# Side-chain changes in a minibinder against NATD1

The starting design is an 81-residue minibinder whose strands lie against helices and loops of protein NATD1 from Strongyloididae.

Target: MDKSSNSDGWEGNVSNNIKHDSNNGKFFVKMNDGSMSLLEYNVTNDNIMNINHTETPPQWRGRGLAAALVLHAAGYALRKKMKINAVCWYADKILSNQQQFKHLLK

Starting design: QEVEIRGRRFRPGLLFSDEDDRSFFLRDPNNIFLYALQDEDGNWFGTIFTLSNNGDDMDEEIETFPVSAADVAAIIEAFRQ

Computed backbone of the complex, before any changes:
């Protein structure tokens, strides 16, 4: 079935929940086609969250998935009282411009 | 199912939550997004932003603001549909 401007790319084809794999330092969203949008991090002994990588499959880009993952990870760090080292350039761009989160950046 | 926040009409998009966190991701037809997130003190923050066509997922923050209790209730109700 074709729909004009088919928006099922993320409303009907994306998990509504971010999943958290704390053992491996990942936040991710699984899409119905089996691919994932993900954010990878690690936490240092000094309680700093290094946001190291974000990745969204090309067919799912432009829908806000990576931004949502970065903002969610920052919210998690805020509630866990961590500072953030935004190693990923995209995470740095997002968080440097966020009034609520820029104080977390080391 | 639509909710009006800061003069814009948003539709519920993705609900990003786990047991410890609650957040909402909403969009309008013009590719403008709202992300709203609760901190540990119970205060809600929201960011309205756009996405770039050049491969960046976020081009420009339009505004960042505390979200009123009334707006939070409206967002929650919009997701219940």
């Amino acid at each position: 079935m074709d729909k004009s401007s088919n928006s099922d790319g993320w409303e009907g084809n994306v998990s509504n929940n971010i999943k958290h794999d704390s053992n491996n330092g990942k936040f991710f969203v699984k899409m119905n086609d089996g691919s994932m949008s993900l954010l990878e991090y690690n936490v240092t002994n000094d309680n700093i969250m290094n946001i190291n990588h974000t990745e969204t499959p090309p067919q799912w880009r432009g829908r806000g998935l990576a931004a949502a993952l970065v903002l969610h990870a920052a919210g998690y760090a805020l509630r866990k009282k961590m500072k953030i080292n935004a190693v990923c350039w995209y995470a740095d761009k997002i968080l440097s411009n966020q009034q609520q989160f820029k104080h977390l950046l080391k | 199912q639509e909710v009006e926040i800061r003069g814009r009409r948003f539709r519920p998009g993705l609900l990003f939550s786990d047991e410890d966190d609650r957040s909402f991701f909403l969009r309008d037809p013009n590719n403008i997004f709202l992300y709203a997130l609760q901190d540990e003190d119970g205060n809600w923050f929201g960011t309205i932003f756009t996405l770039s066509n050049n491969g960046d997922d976020m081009d420009e923050e339009i505004e960042t603001f505390p979200v009123s209790a009334a707006d939070v209730a409206a967002i929650i109700e919009a997701f219940r549909q």

Binder F25, Y35, F49 and L51 cover target G64, A67, A68 and L71. Binder L14 and F16 reach target W10, I18 and V29, while binder M58 rests on target I94. All structures and outcomes here are computed rather than measured.

## Trial 1: F33A

Problem: Binder F33, in strand 4, rests on target R63. What does F33A do to binding?

Solution: Predicted binding is about unchanged, so the starting design stays. A33 has no steady partner, suggesting that the ring is dispensable in this setting.

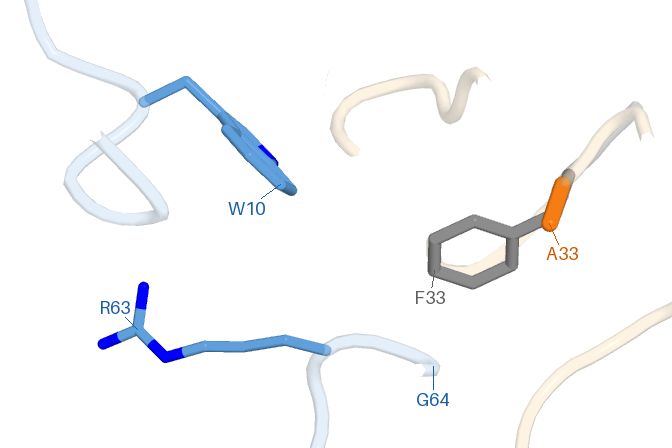
F33A near target W10, R63 and G64, with the old side chain gray, the new one orange and target residues blue. Each close-up shows one of several predicted models, with close polar atoms joined by dashes; only those that persist from model to model count as bonds in the text.

## Trial 2: D59E/F65H

Problem: In binder strand 6, D59 grazes target K93 and F65 has no steady contact. Does D59E/F65H bring any benefit?

Solution: No, the pair is a predicted liability and is dropped. The variant cannot be placed reliably on the target, so contacts offer no explanation.

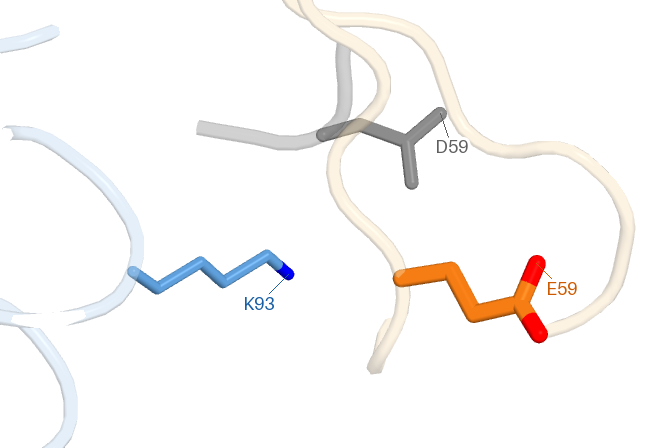
D59E beside target K93, with the variant overlaid on the earlier pose.

## Trial 3: R9T

Problem: Binder R9, in strand 2, has no lasting target contact. What happens if R9T is introduced?

Solution: Predicted binding stays put, and R9 remains. Threonine finds no partner either, which probably explains why.

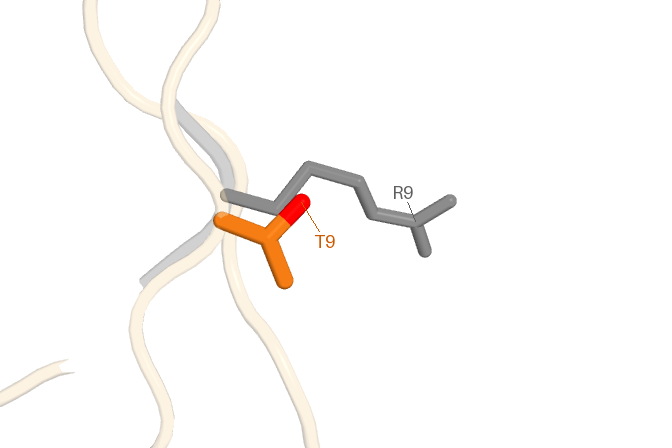
R9T, with no target residue close enough to draw.

## Trial 4: D21W/D56K

Problem: Binder D21 (strand 3) lacks a steady partner, and D56 (strand 6) brushes target W89 and K93. How does D21W/D56K affect binding?

Solution: Hardly at all in the prediction, and neither is kept. W21 lies against target G75 and R79, K56 is unengaged, and binder R27 nears the like-charged target R63. Gains and losses may cancel.

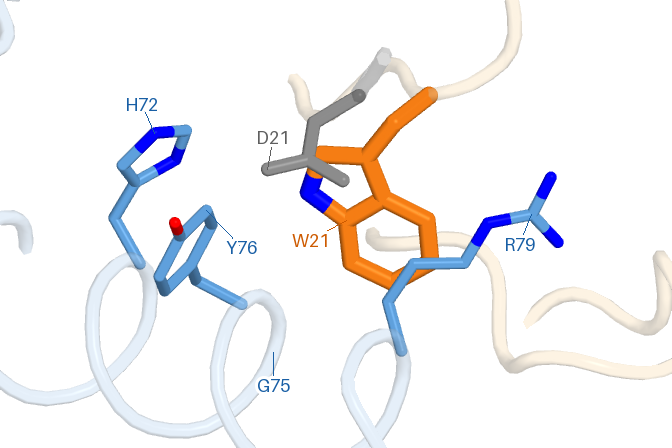
D21W near target H72, G75, Y76 and R79.

## Trial 5: M58F

Problem: Binder M58, in strand 6, touches target I94. Is there any benefit from M58F?

Solution: Yes, a predicted benefit, making this the best design so far. F58 reaches both target I94 and N97, so the broad ring may cover this helix better. Binder L15 also gains a backbone hydrogen bond with target I18.

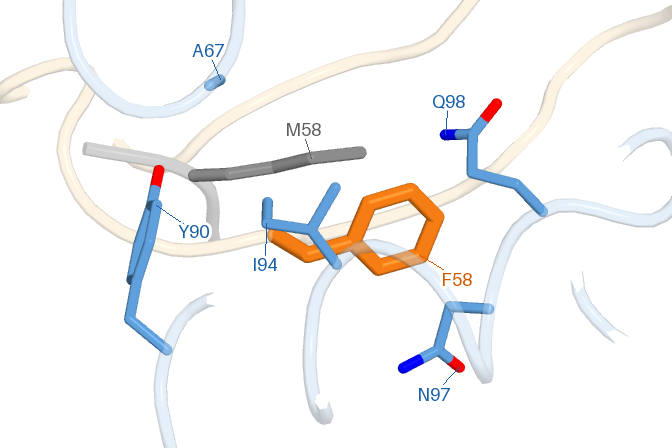
M58F among target A67, Y90, I94, N97 and Q98.

## Trial 6: E61K

Problem: Binder E61, in strand 6, leans on target Q99 and hydrogen-bonds to its backbone. What happens with E61K?

Solution: Predicted binding falls sharply, so E61 stays. K61 has no steady contact, the pose shifts, and binder L15 loses its backbone bonds to target N16 and I18. Lysine cannot accept a hydrogen bond as glutamate does, so an anchor is probably lost.

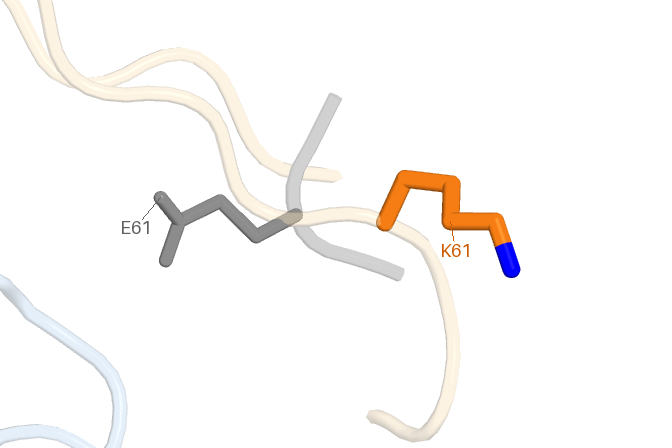
E61K, with the old binder overlaid on the new pose and no target residue near enough to draw.

## Trial 7: Y35F

Problem: Binder Y35, in strand 4, touches target L71, H72 and F101 and hydrogen-bonds to the L71 backbone. What consequence does Y35F have?

Solution: Modelled binding strengthens, and the change is carried forward. F35 keeps the same neighbours while the pose shifts, bringing binder F25 onto target L71. This largely nonpolar site may suit a ring without a hydroxyl, even at the cost of a hydrogen bond.

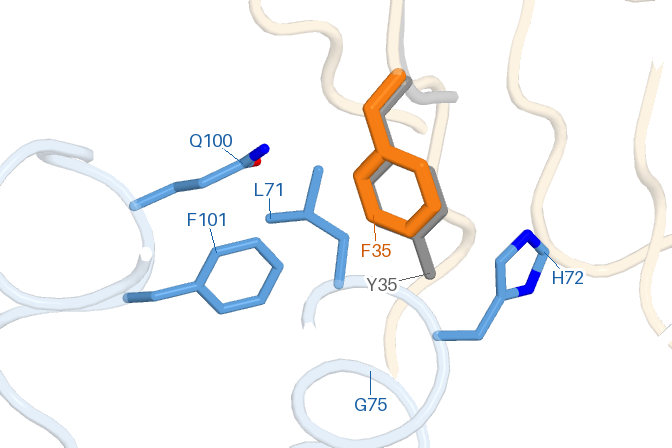
Y35F among target L71, H72, G75, Q100 and F101.

## Trial 8: F33L

Problem: Binder F33 now covers target R63 and G64. Does F33L help?

Solution: No, it is a large predicted liability and is discarded. L33 holds neither contact, and binder F25 leaves target G64. The ring may support this loop, but alanine was tolerated in the starting design, so its importance seems to depend on the surrounding sequence and pose.

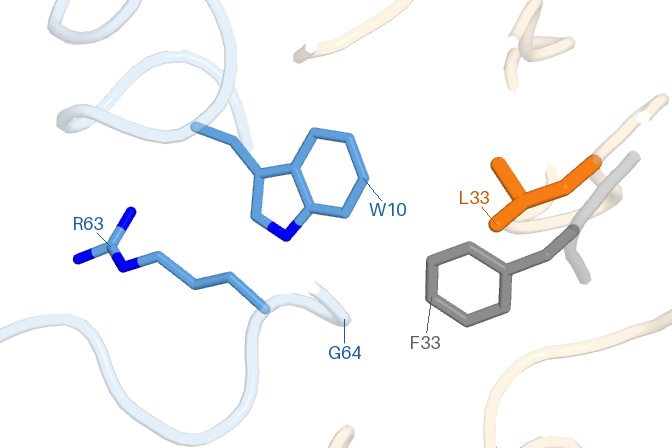
F33L near target W10, R63 and G64.

## Trial 9: F58R

Problem: Binder F58 sits against target I94 and N97. What happens if F58R is introduced?

Solution: Predicted binding decreases, so F58 stays. R58 finds no steady partner, and binder D56 loses hydrogen bonds to target G62 and Y90. With phenylalanine ahead of both methionine and arginine, the site appears to favor a rigid, nonpolar side chain.

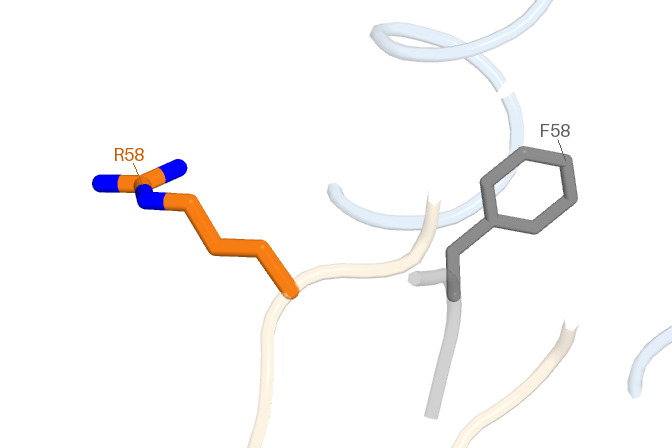
F58R, with the old binder overlaid on the new pose and no target residue near enough to draw.

## Trial 10: R9T

Problem: Binder R9 still lacks a target partner. What does R9T do in the best design so far?

Solution: Predicted binding is about the same, and the change is left out. T9 is also unengaged. Binder D57 loses its salt bridge to target K93, apparently at little cost.

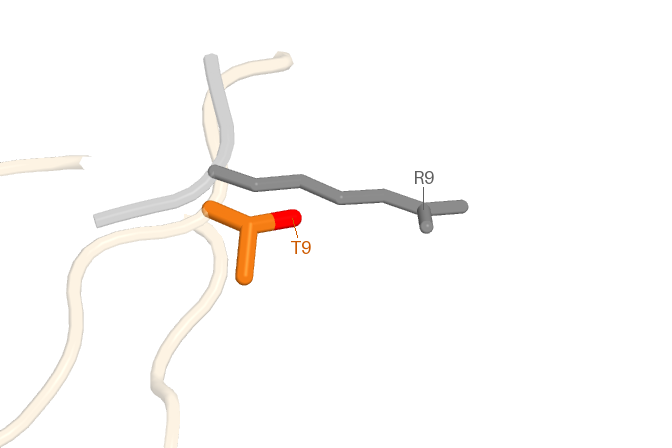
R9T, with no target residue within drawing range.

## Trial 11: F25I

Problem: Binder F25, in strand 3, covers target G64, A68 and L71. Is anything gained from F25I?

Solution: Neither benefit nor harm is predicted, and F25 stays. I25 still reaches target A68 and L71, suggesting that a smaller hydrophobic side chain suffices.

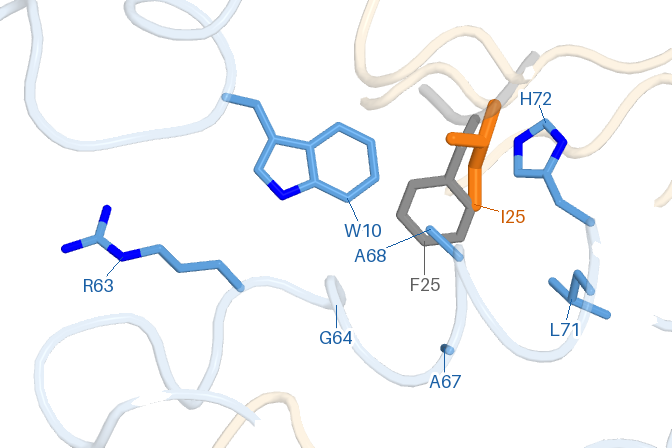
F25I among target W10, R63, G64, A67, A68, L71 and H72.

## Trial 12: G13M/F45V

Problem: Binder G13 (strand 2) has no steady contact, and F45 (strand 5) grazes target Q100. What happens with G13M/F45V?

Solution: Predicted binding increases, and both are kept. In a shifted pose, M13 meets target G64 and L65, V45 settles on target Q100, and binder L14 gains target I18 and V29. Added nonpolar packing is a plausible reason, though neither change can be credited alone.

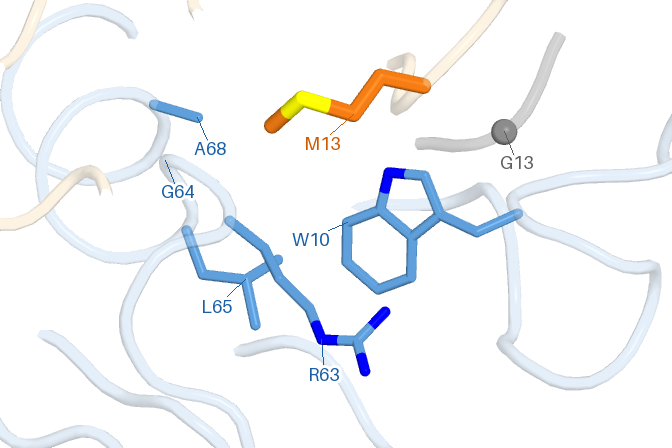
G13M near target W10, R63, G64, L65 and A68, with the old binder overlaid on the new pose.

## Trial 13: D57L

Problem: Binder D57, in strand 6, forms a salt bridge with target K93. How does D57L affect binding?

Solution: Computed binding is much the same, so D57 remains. L57 lies against target W89 and Y90, perhaps trading the charge pair for packing of similar value.

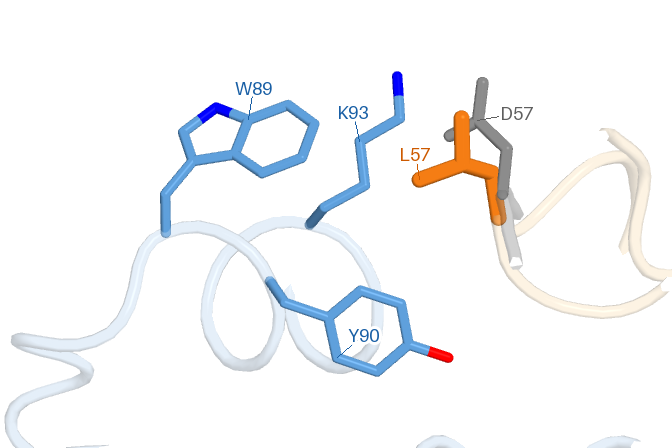
D57L beside target W89, Y90 and K93.

## Trial 14: L37S

Problem: Binder L37, in strand 4, rests on target G75 and F101. Does L37S offer any benefit?

Solution: Yes, a predicted one, and it joins the best design so far. S37 only brushes target R79 and Q100, which does not explain the gain. Less bulk may let the binder settle elsewhere, as its G55 gains a backbone hydrogen bond with target G64.

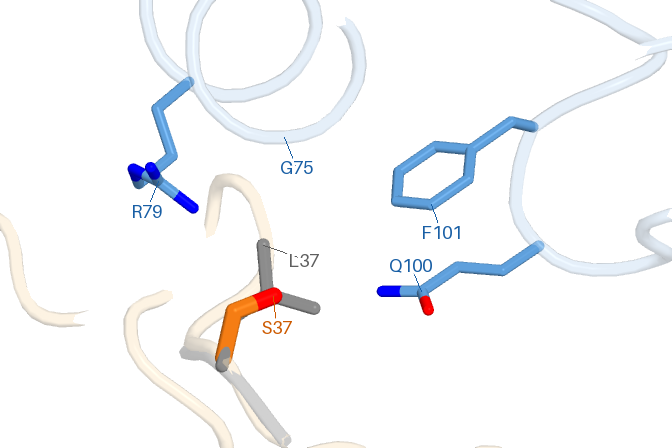
L37S near target G75, R79, Q100 and F101.

## Trial 15: L15I

Problem: Binder L15, in strand 2, shares a backbone hydrogen bond with target I18. What happens if L15I is introduced?

Solution: Predicted binding holds steady, and L15 stays. I15 makes the same bond, so the main chain probably does the work here.

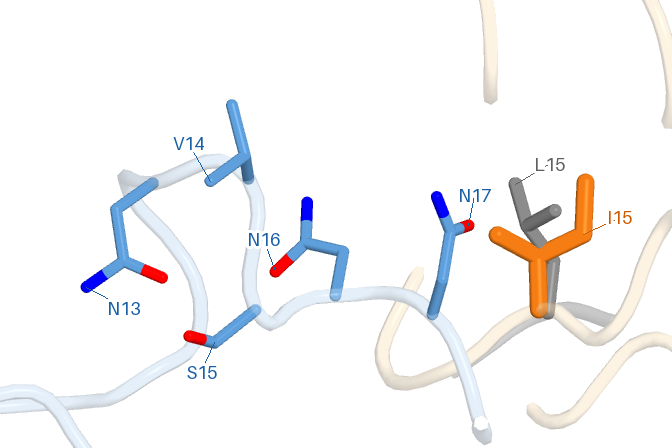
L15I beside target N13, V14, S15, N16 and N17.

## Trial 16: S37D/L51I

Problem: Binder S37 skims target R79 and Q100, while binder L51 (strand 5) sits on target A67. What consequence does S37D/L51I have?

Solution: Predicted binding becomes much weaker, and both are dropped. D37 forms a salt bridge with target R79, but I51 only grazes the target, the pose shifts, and binder L15 loses its bond to target I18. The new charge or isoleucine's branching near the backbone could be responsible.

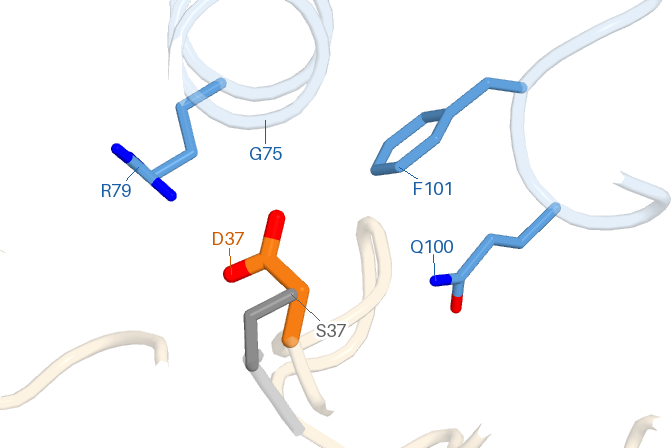
S37D near target G75, R79, Q100 and F101.

## Trial 17: D39Y

Problem: Binder D39, in strand 4, lightly touches target L78 and R79. Does D39Y help?

Solution: No, it is predicted to hurt and is left out. Y39 meets target L78 and hydrogen-bonds to target Q100, while binder E40 swaps target L78 for K81. These contacts do not clearly explain the loss.

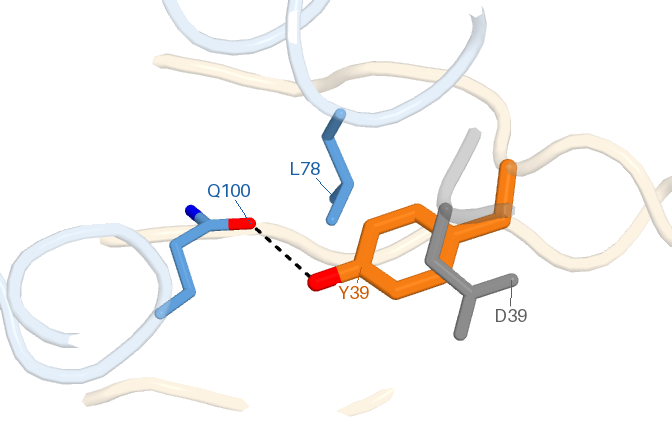
D39Y beside target L78 and Q100.

## Trial 18: E2T

Problem: Binder E2, in a loop, has no steady target contact. What happens with E2T?

Solution: Modelled binding stays put, and E2 remains. T2 is equally unengaged, so this position likely lies outside the interface.

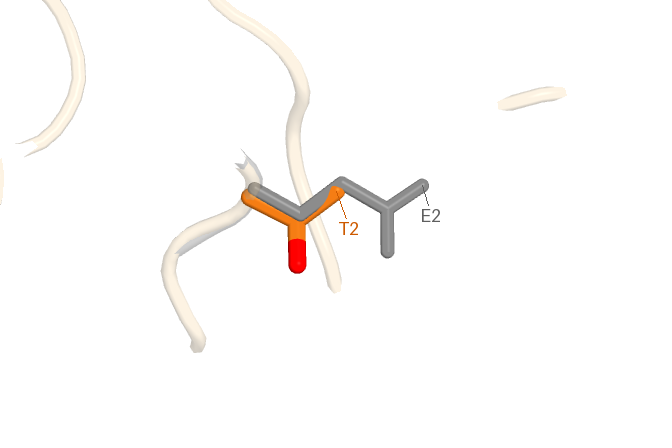
E2T, with no target residue close enough to draw.

## Trial 19: E40P

Problem: Binder E40, in a loop, leans on target L78. What does E40P do to binding?

Solution: Predicted binding is about unchanged, and E40 stays. P40 also touches target L78, suggesting that this contact needs no charge.

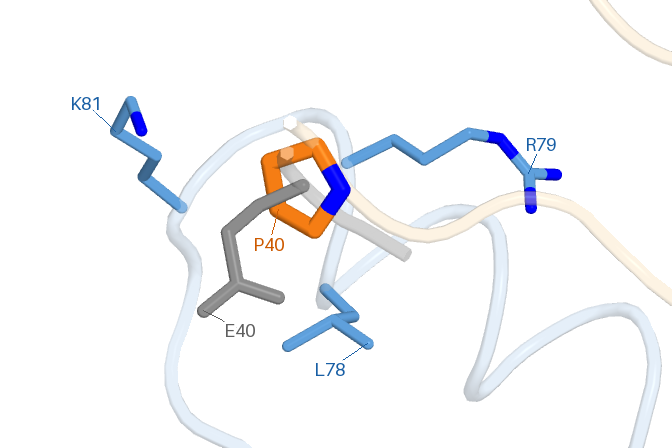
E40P near target L78, R79 and K81.

## The design with G13M/Y35F/L37S/F45V/M58F

The overall best comes from trial 14. It is predicted to bind far better than the start, with a confidently modelled interface.

Final design: QEVEIRGRRFRPMLLFSDEDDRSFFLRDPNNIFLFASQDEDGNWVGTIFTLSNNGDDFDEEIETFPVSAADVAAIIEAFRQ

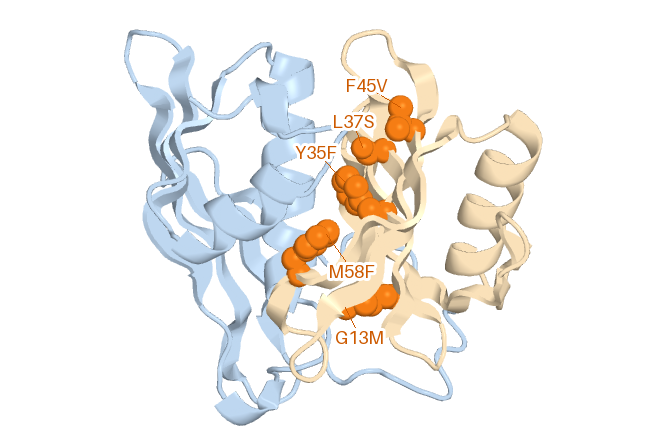
The final complex, with the target pale blue, the binder pale orange and side chains that differ from the start as orange spheres.

## What this target wants from a binder

The predictions favor a nonpolar centre, with binder F35 and F49 on target L71, L51 on target A67, and phenylalanine or isoleucine at position 25 on target A68. Around it they favor aromatic rings at binder 58, by target N97, and in the later pose at 33, by target R63. Binder M13 and L14 cover the patch around target W10 and I18, although M13 is tested only together with V45.

Among polar binder residues, the predictions favor a small serine at 37 and a glutamate at 61 that bonds to target Q99, alongside backbone bonds from binder L15 and G55. They disfavor positive charge at 58 or 61, leucine at 33, tyrosine at 39, and the pairs S37D/L51I and D59E/F65H. A new hydrogen bond or salt bridge does not ensure stronger predicted binding, so each change is best judged across the whole interface.